# Fitting a minibinder to a phage tail terminator-like protein

The starting design was a 77-residue minibinder that laid a four-stranded sheet against its target, a phage tail terminator-like protein from Pseudochrobactrum. Every structure and binding outcome here was computed, and none was measured.

Target sequence: MNVDLIIYEALLEQLKIVSFAPHKVDIAWPGTDYKPKAGVPYLRPSVLPNTTRSPFLSLEAENHYLGLFQVLICDVSGSGGIKAREIAGRITQAFARGSVITRDNVSIHVGASPTVGNDMQEPDRLIVPVTIPYFSFA

Starting binder: GEIIALDPNFIFFIQDPKDGSYIFFAAAQKDGDKWKVEVTLFKLSSKKAKPIGTKEAEVKDSSNIIEEIKKLMEELQ

On binder strand 1, Phe10, Phe12 and Ile14 covered a hydrophobic surface that included target Leu57, Leu66, Leu68 and Pro133. Binder Phe25 and Phe42, on strands 2 and 3, met target Gly111 and Phe135. Binder Glu38 formed a salt bridge with target Arg97, and on strand 4 the backbone of binder Ala49 hydrogen-bonded to target His109.

Each trial mutated the best design so far, called the reference, and was compared with it. The starting design served as the first reference.

## Strand 2 and its surroundings

In trial 1, the Asp16Glu/Phe25Gln variant was predicted to lose much of its affinity. Binder Phe25 had rested on target Gly111, Ala112, Pro133 and Phe135, whereas binder Asp16 only grazed target Leu59. The variant could not be placed reliably. Small residues beside a proline and a phenylalanine make a natural bed for a flat ring, so the polar glutamine was the likelier cause.

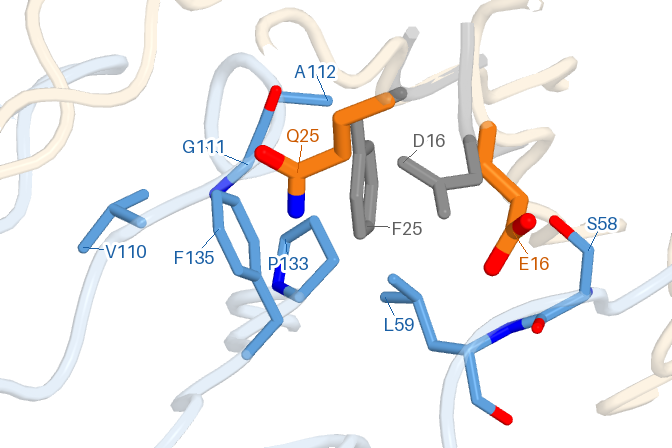
Phe25Gln and Asp16Glu overlaid on the reference pose near target Leu59, Pro133 and Phe135, with old side chains gray, new ones orange and target residues blue. Each close-up shows one of several predicted models, with close polar atoms joined by dashes; the description keeps to bonds found in a majority of the models.

Trial 2, Asp16Ile/Ala27Glu, was computed to bind far more weakly. Binder Asp16 and Ala27 had only brushed target Leu59 and Ala112, respectively, and no dependable complex emerged. Little contact was there to lose, but a larger, charged glutamate may have been hard to accommodate beside target Ala112.

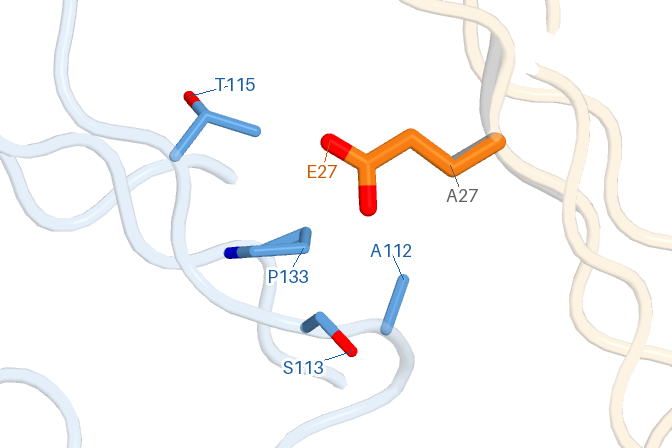
Ala27Glu overlaid on the reference pose beside target Ala112, Ser113, Thr115 and Pro133.

With Glu2Phe/Ile14Thr/Phe25Ala/Lys48Arg in trial 3, the modelled complex was much looser than the reference, and its geometry was uncertain. Binder positions 2 and 48 had made little or no contact, but Ile14 had lain against target Leu57, Leu66 and Phe135. Shrinking it while deleting the binder's Phe25 ring probably removed too much hydrophobic surface.

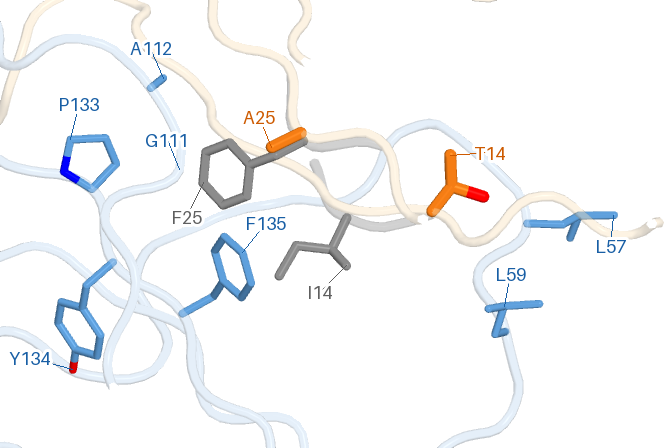
Phe25Ala and Ile14Thr with target Leu57, Gly111, Pro133 and Phe135.

## The sheet from edge to edge

The Gly1Ala/Ile23Met/Lys47Glu/Ala49Pro variant of trial 4 was expected to lose a great deal of affinity. It had no convincing placement. Proline lacks a backbone NH and fits strands poorly, so it may have broken the hydrogen bond from binder position 49 to target His109. The mutations at binder Ile23 and Lys47, both near target Phe137, could also have contributed.

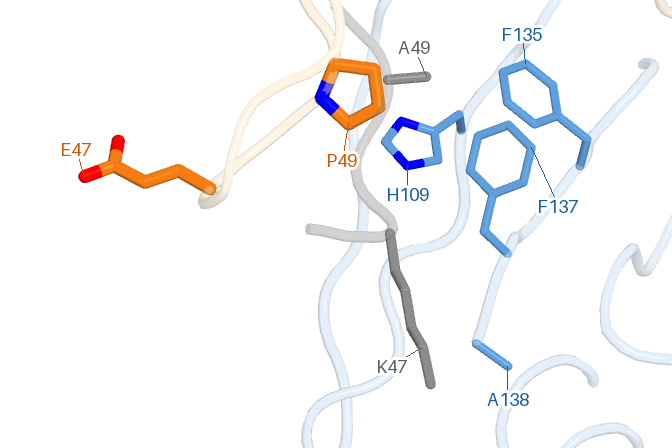
Ala49Pro and Lys47Glu with target His109, Phe135, Phe137 and Ala138.

For Phe10Gln/Ala49Phe in trial 5, computed binding was about unaltered, and the reference was kept. Binder Gln10 gave up target Pro133 but hydrogen-bonded to target Thr115. Binder Phe49 preserved the backbone bond to target His109 and reached target Phe137. As the pose shifted, binder Leu44 lost that same ring and binder Lys48 met target Val100, so gains and losses may have cancelled.

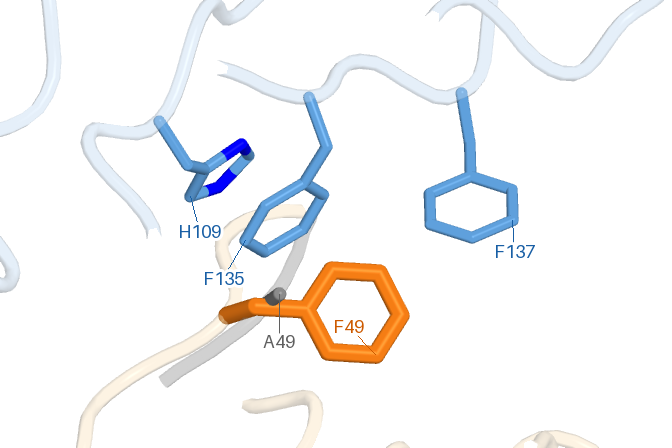
Ala49Phe with target His109, Phe135 and Phe137.

Trial 6, Phe25Asn/Gly53Ser, gave a far looser predicted complex with no settled arrangement. Binder Gly53 had made no lasting contact, which again cast suspicion on position 25. A short amide would be a poor replacement for a ring lying over target Pro133 and Phe135.

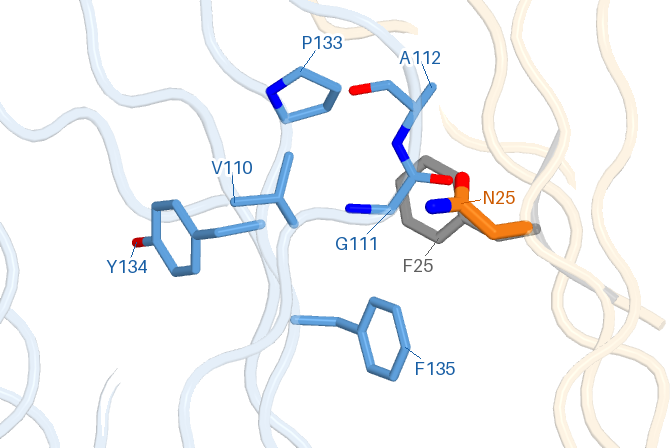
Phe25Asn overlaid on the reference pose near target Gly111, Ala112, Pro133 and Phe135.

In trial 7, Thr40Lys/Lys47Leu/Ala49Lys/Pro51Lys was predicted to cut affinity sharply. Binder Thr40, Ala49 and Pro51 had touched target Arg97, His109 and Gly98, respectively. No trustworthy structure resulted, but crowding lysines around an arginine plausibly caused repulsion.

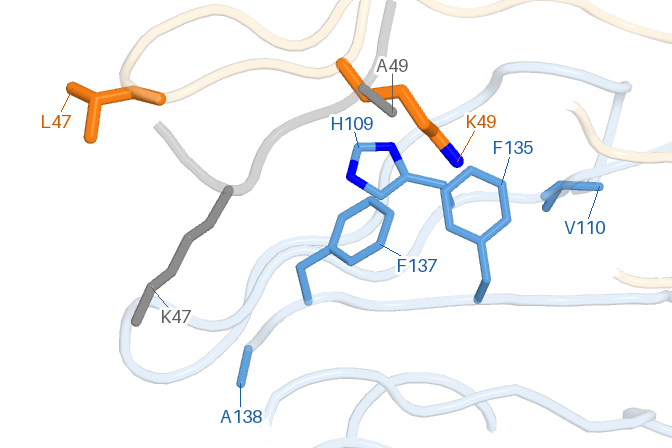
Ala49Lys and Lys47Leu overlaid on the reference pose near target His109, Phe135 and Phe137.

Trial 8, Glu38Lys/Pro51Val, gave much weaker computed binding and no reliable pose. Besides pairing with target Arg97, binder Glu38 had hydrogen-bonded to the backbone and side chain of target Ser113. Lysine reverses the charge and cannot accept those bonds, which probably mattered more than altering the contact between binder Pro51 and target Gly98.

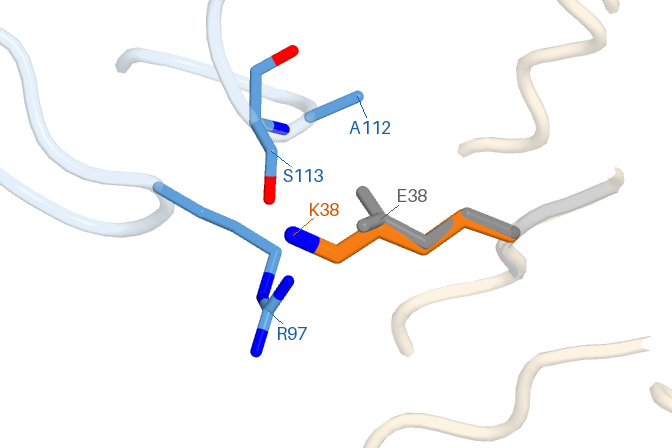
Glu38Lys overlaid on the reference pose near target Arg97, Ala112 and Ser113.

The complex bearing Phe10Tyr/Gln29Ser/Phe42Met/Ala49Tyr in trial 9 was modelled as looser. Binder Met42 kept the old phenylalanine's partners, and Tyr49 behaved like the earlier Phe49. However, binder Tyr10 lost steady contact with the target, and the short Ser29 scarcely reached target Thr115. Those losses were the most plausible cause, and the starting design remained the reference.

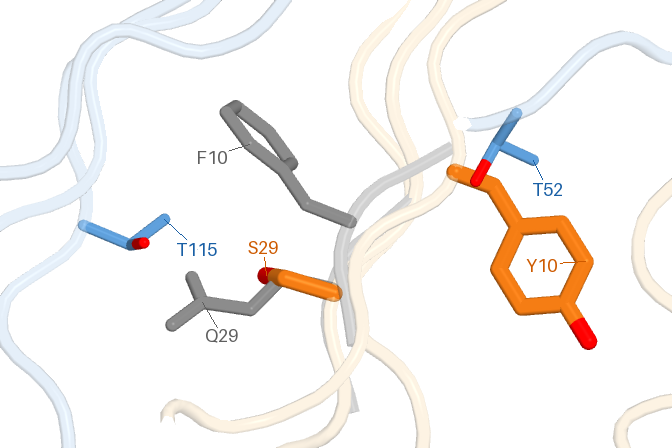
Phe10Tyr and Gln29Ser near target Thr52 and Thr115, with the old binder overlaid on the new pose.

## Strands 1 and 3

In trial 10, the Leu6Glu/Ile11Tyr variant was predicted to gain affinity, and it became the reference. Neither original residue had held a steady contact, nor did Glu6, but binder Tyr11 settled against target Phe56, Leu68 and Pro133. The pose shifted: binder Phe12 traded target Leu68 for Leu57, binder Phe13 gained target His64 and Leu66, and binder Phe10 left target Thr115 and Thr131. The new ring seemed to reseat strand 1 on the hydrophobic surface, although it was not tested alone.

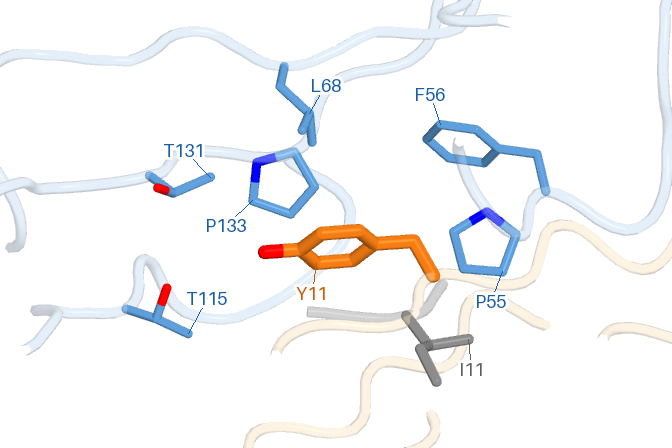
Ile11Tyr with target Phe56, Leu68 and Pro133.

For Glu38Asp/Phe42Thr in trial 11, computed binding was far weaker, with no credible docking. Aspartate kept the charge but may have been too short to bridge target Arg97 and Ser113. Threonine also removed the ring that had covered target Gly98, Gly111 and Phe135, so either mutation could have been responsible.

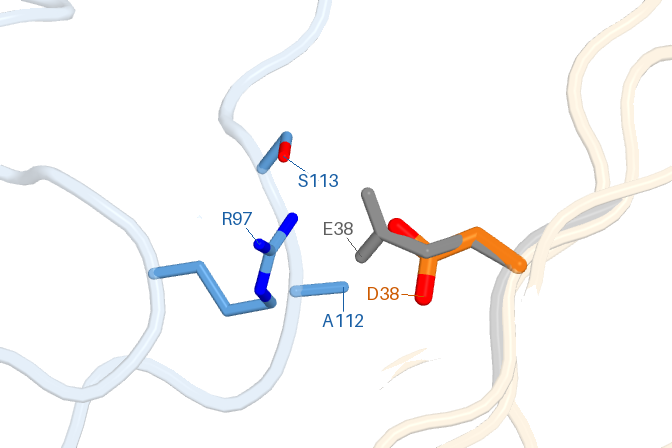
Glu38Asp overlaid on the reference pose near target Arg97, Ala112 and Ser113.

Trial 12, Tyr11Leu/Phe13Asn, produced a looser predicted complex. In a shifted pose, binder Leu11 retained target Leu68 but lost target Phe56 and Pro133, while binder Asn13 lost target Leu66 and Phe137. New hydrogen bonds to target Asn50 and His64 apparently did not repay the lost nonpolar contact.

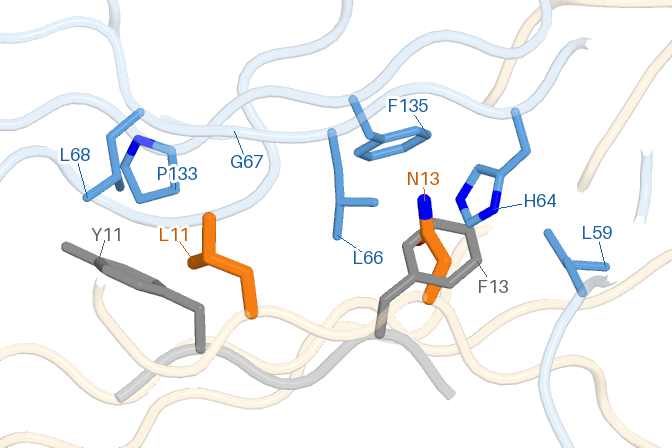
Tyr11Leu and Phe13Asn with target His64, Leu66, Leu68, Pro133 and Phe135.

The Phe13Ala/Lys47Tyr variant of trial 13 was expected to suffer a large loss of affinity. Binder Tyr47 touched target Phe137 as the lysine had. Binder Ala13, however, kept none of the contacts with target His64, Leu66, Phe135 and Phe137, suggesting that this site needed more hydrophobic bulk than a methyl group.

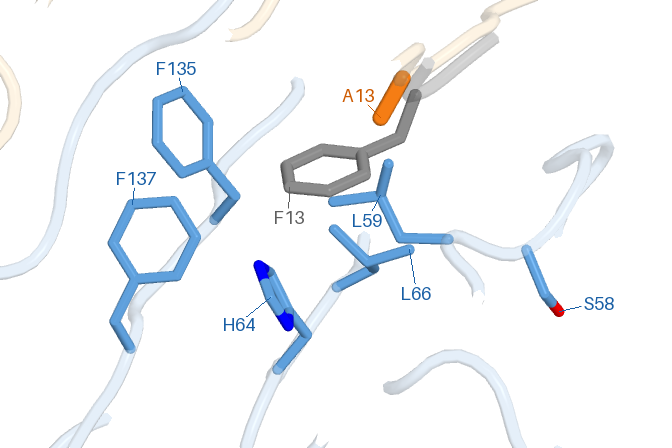
Phe13Ala with target His64, Leu66, Phe135 and Phe137.

## Around target Arg97 and Phe137, and the binder's N-terminal loop

Trial 14, Leu44Lys/Pro51Tyr, gave tighter computed binding, and both mutations were carried forward. Binder Lys44 still leaned on target Phe137 and added a salt bridge to target Glu62, a dual role suited to a hydrocarbon chain with a charged tip. Binder Tyr51 kept target Gly98 and extended onto target Arg97. Binder Glu56 also paired with that arginine, and hydrogen bonds formed from binder Phe13 and Gln15 to target Leu59 and Glu62, respectively. The benefit may therefore have been spread over several sites.

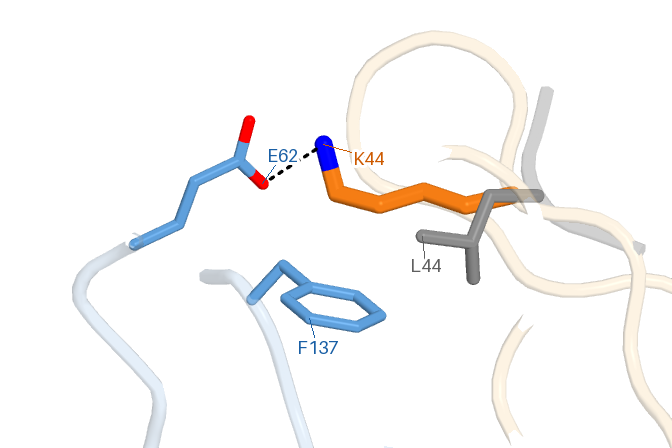
Leu44Lys with target Glu62 and Phe137.

With Ala5Leu/Phe13Leu/Gln29Lys/Phe42Trp in trial 15, the modelled complex was tighter, and this variant became the reference. Binder Leu5 kept a backbone bond to target Gln70 and reached beyond target Met120 to Leu72 and Pro129. Binder Trp42 exchanged target Gly111 for His109 and Val110, while binder Lys29 left target Thr115 to hydrogen-bond with the backbone of target Ser113.

Binder Leu13 touched less than the phenylalanine had and lost its backbone bonds, yet still covered target Leu66 and Phe135. Broader hydrophobic packing at binder positions 5 and 42 may have outweighed this, but no single mutation could be credited.

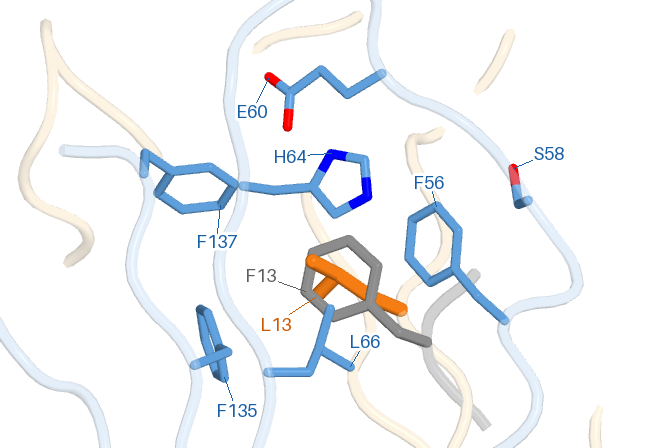
Phe13Leu with target His64, Leu66, Phe135 and Phe137.

In trial 16, Pro8Leu/Glu74Asp was predicted to keep roughly the affinity of the reference, and it was not adopted. Neither the loop position nor the helix position engaged the target steadily, before or after. Binder Leu5 and Asp7 slipped off target Leu72 and Leu68, respectively, at no evident cost.

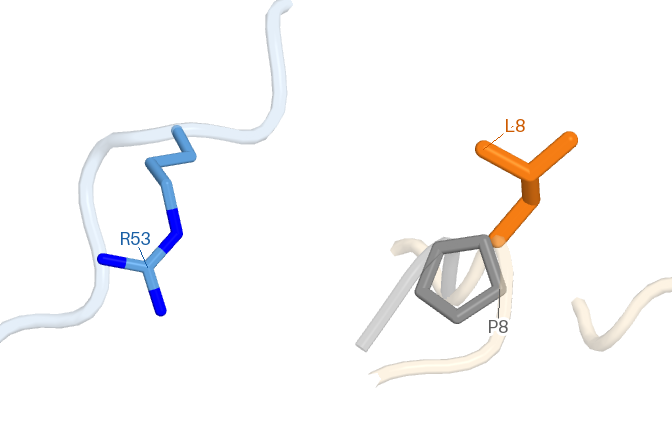
Pro8Leu with target Arg53.

For Lys44Pro/Thr54Lys in trial 17, computed binding was much weaker. Binder Pro44 lost target Phe137 and may have distorted strand 3. Binder Thr54 had hydrogen-bonded to target Arg97, whereas lysine put a like charge beside it, and the salt bridge from binder Glu56 disappeared. New contacts, including a hydrogen bond from binder Tyr51 to the arginine, evidently did not compensate.

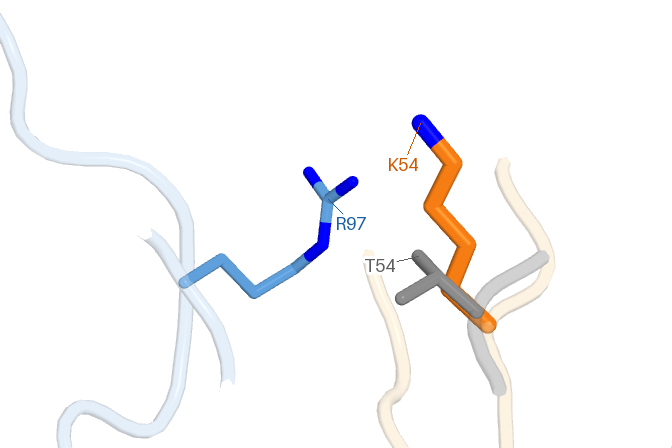
Thr54Lys with target Arg97.

## The whole interface

The best design came from trial 15 and was predicted to bind far more tightly than the start. It carried Ala5Leu/Leu6Glu/Ile11Tyr/Phe13Leu/Gln29Lys/Phe42Trp/Leu44Lys/Pro51Tyr, and its interface was modelled with confidence.

Final binder: GEIILEDPNFYFLIQDPKDGSYIFFAAAKKDGDKWKVEVTLWKKSSKKAKYIGTKEAEVKDSSNIIEEIKKLMEELQ

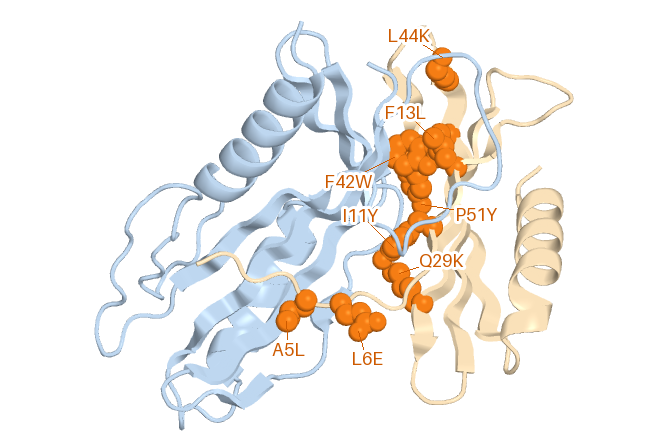
The final complex, with the target pale blue, the binder pale orange and side chains that differ from the start as orange spheres.

Because mutations always came in groups, the preferences at single positions remained inferences. The predictions favored broad hydrophobic coverage of target Leu66, Leu68, Pro133, Phe135 and their neighbors. On the binder, that meant phenylalanine at 25, tyrosine at 11, leucine or phenylalanine at 13 and a large aromatic at 42, with leucine at 5 extending the interface toward target Met120.

They also favored acidic and hydroxyl partners for target Arg97, supplied by binder Glu38, Glu56, Thr40 and Thr54, with Glu38 holding target Ser113 as well. At the rim, they favored the binder's Lys44 and Tyr51 together, and a backbone at 49 free to bond with target His109. They argued against small or polar replacements at binder positions 13, 25 and 42, a shortened acid at 38, lysines at 38, 40 or 54 beside target Arg97, and proline at binder strand positions 44 and 49.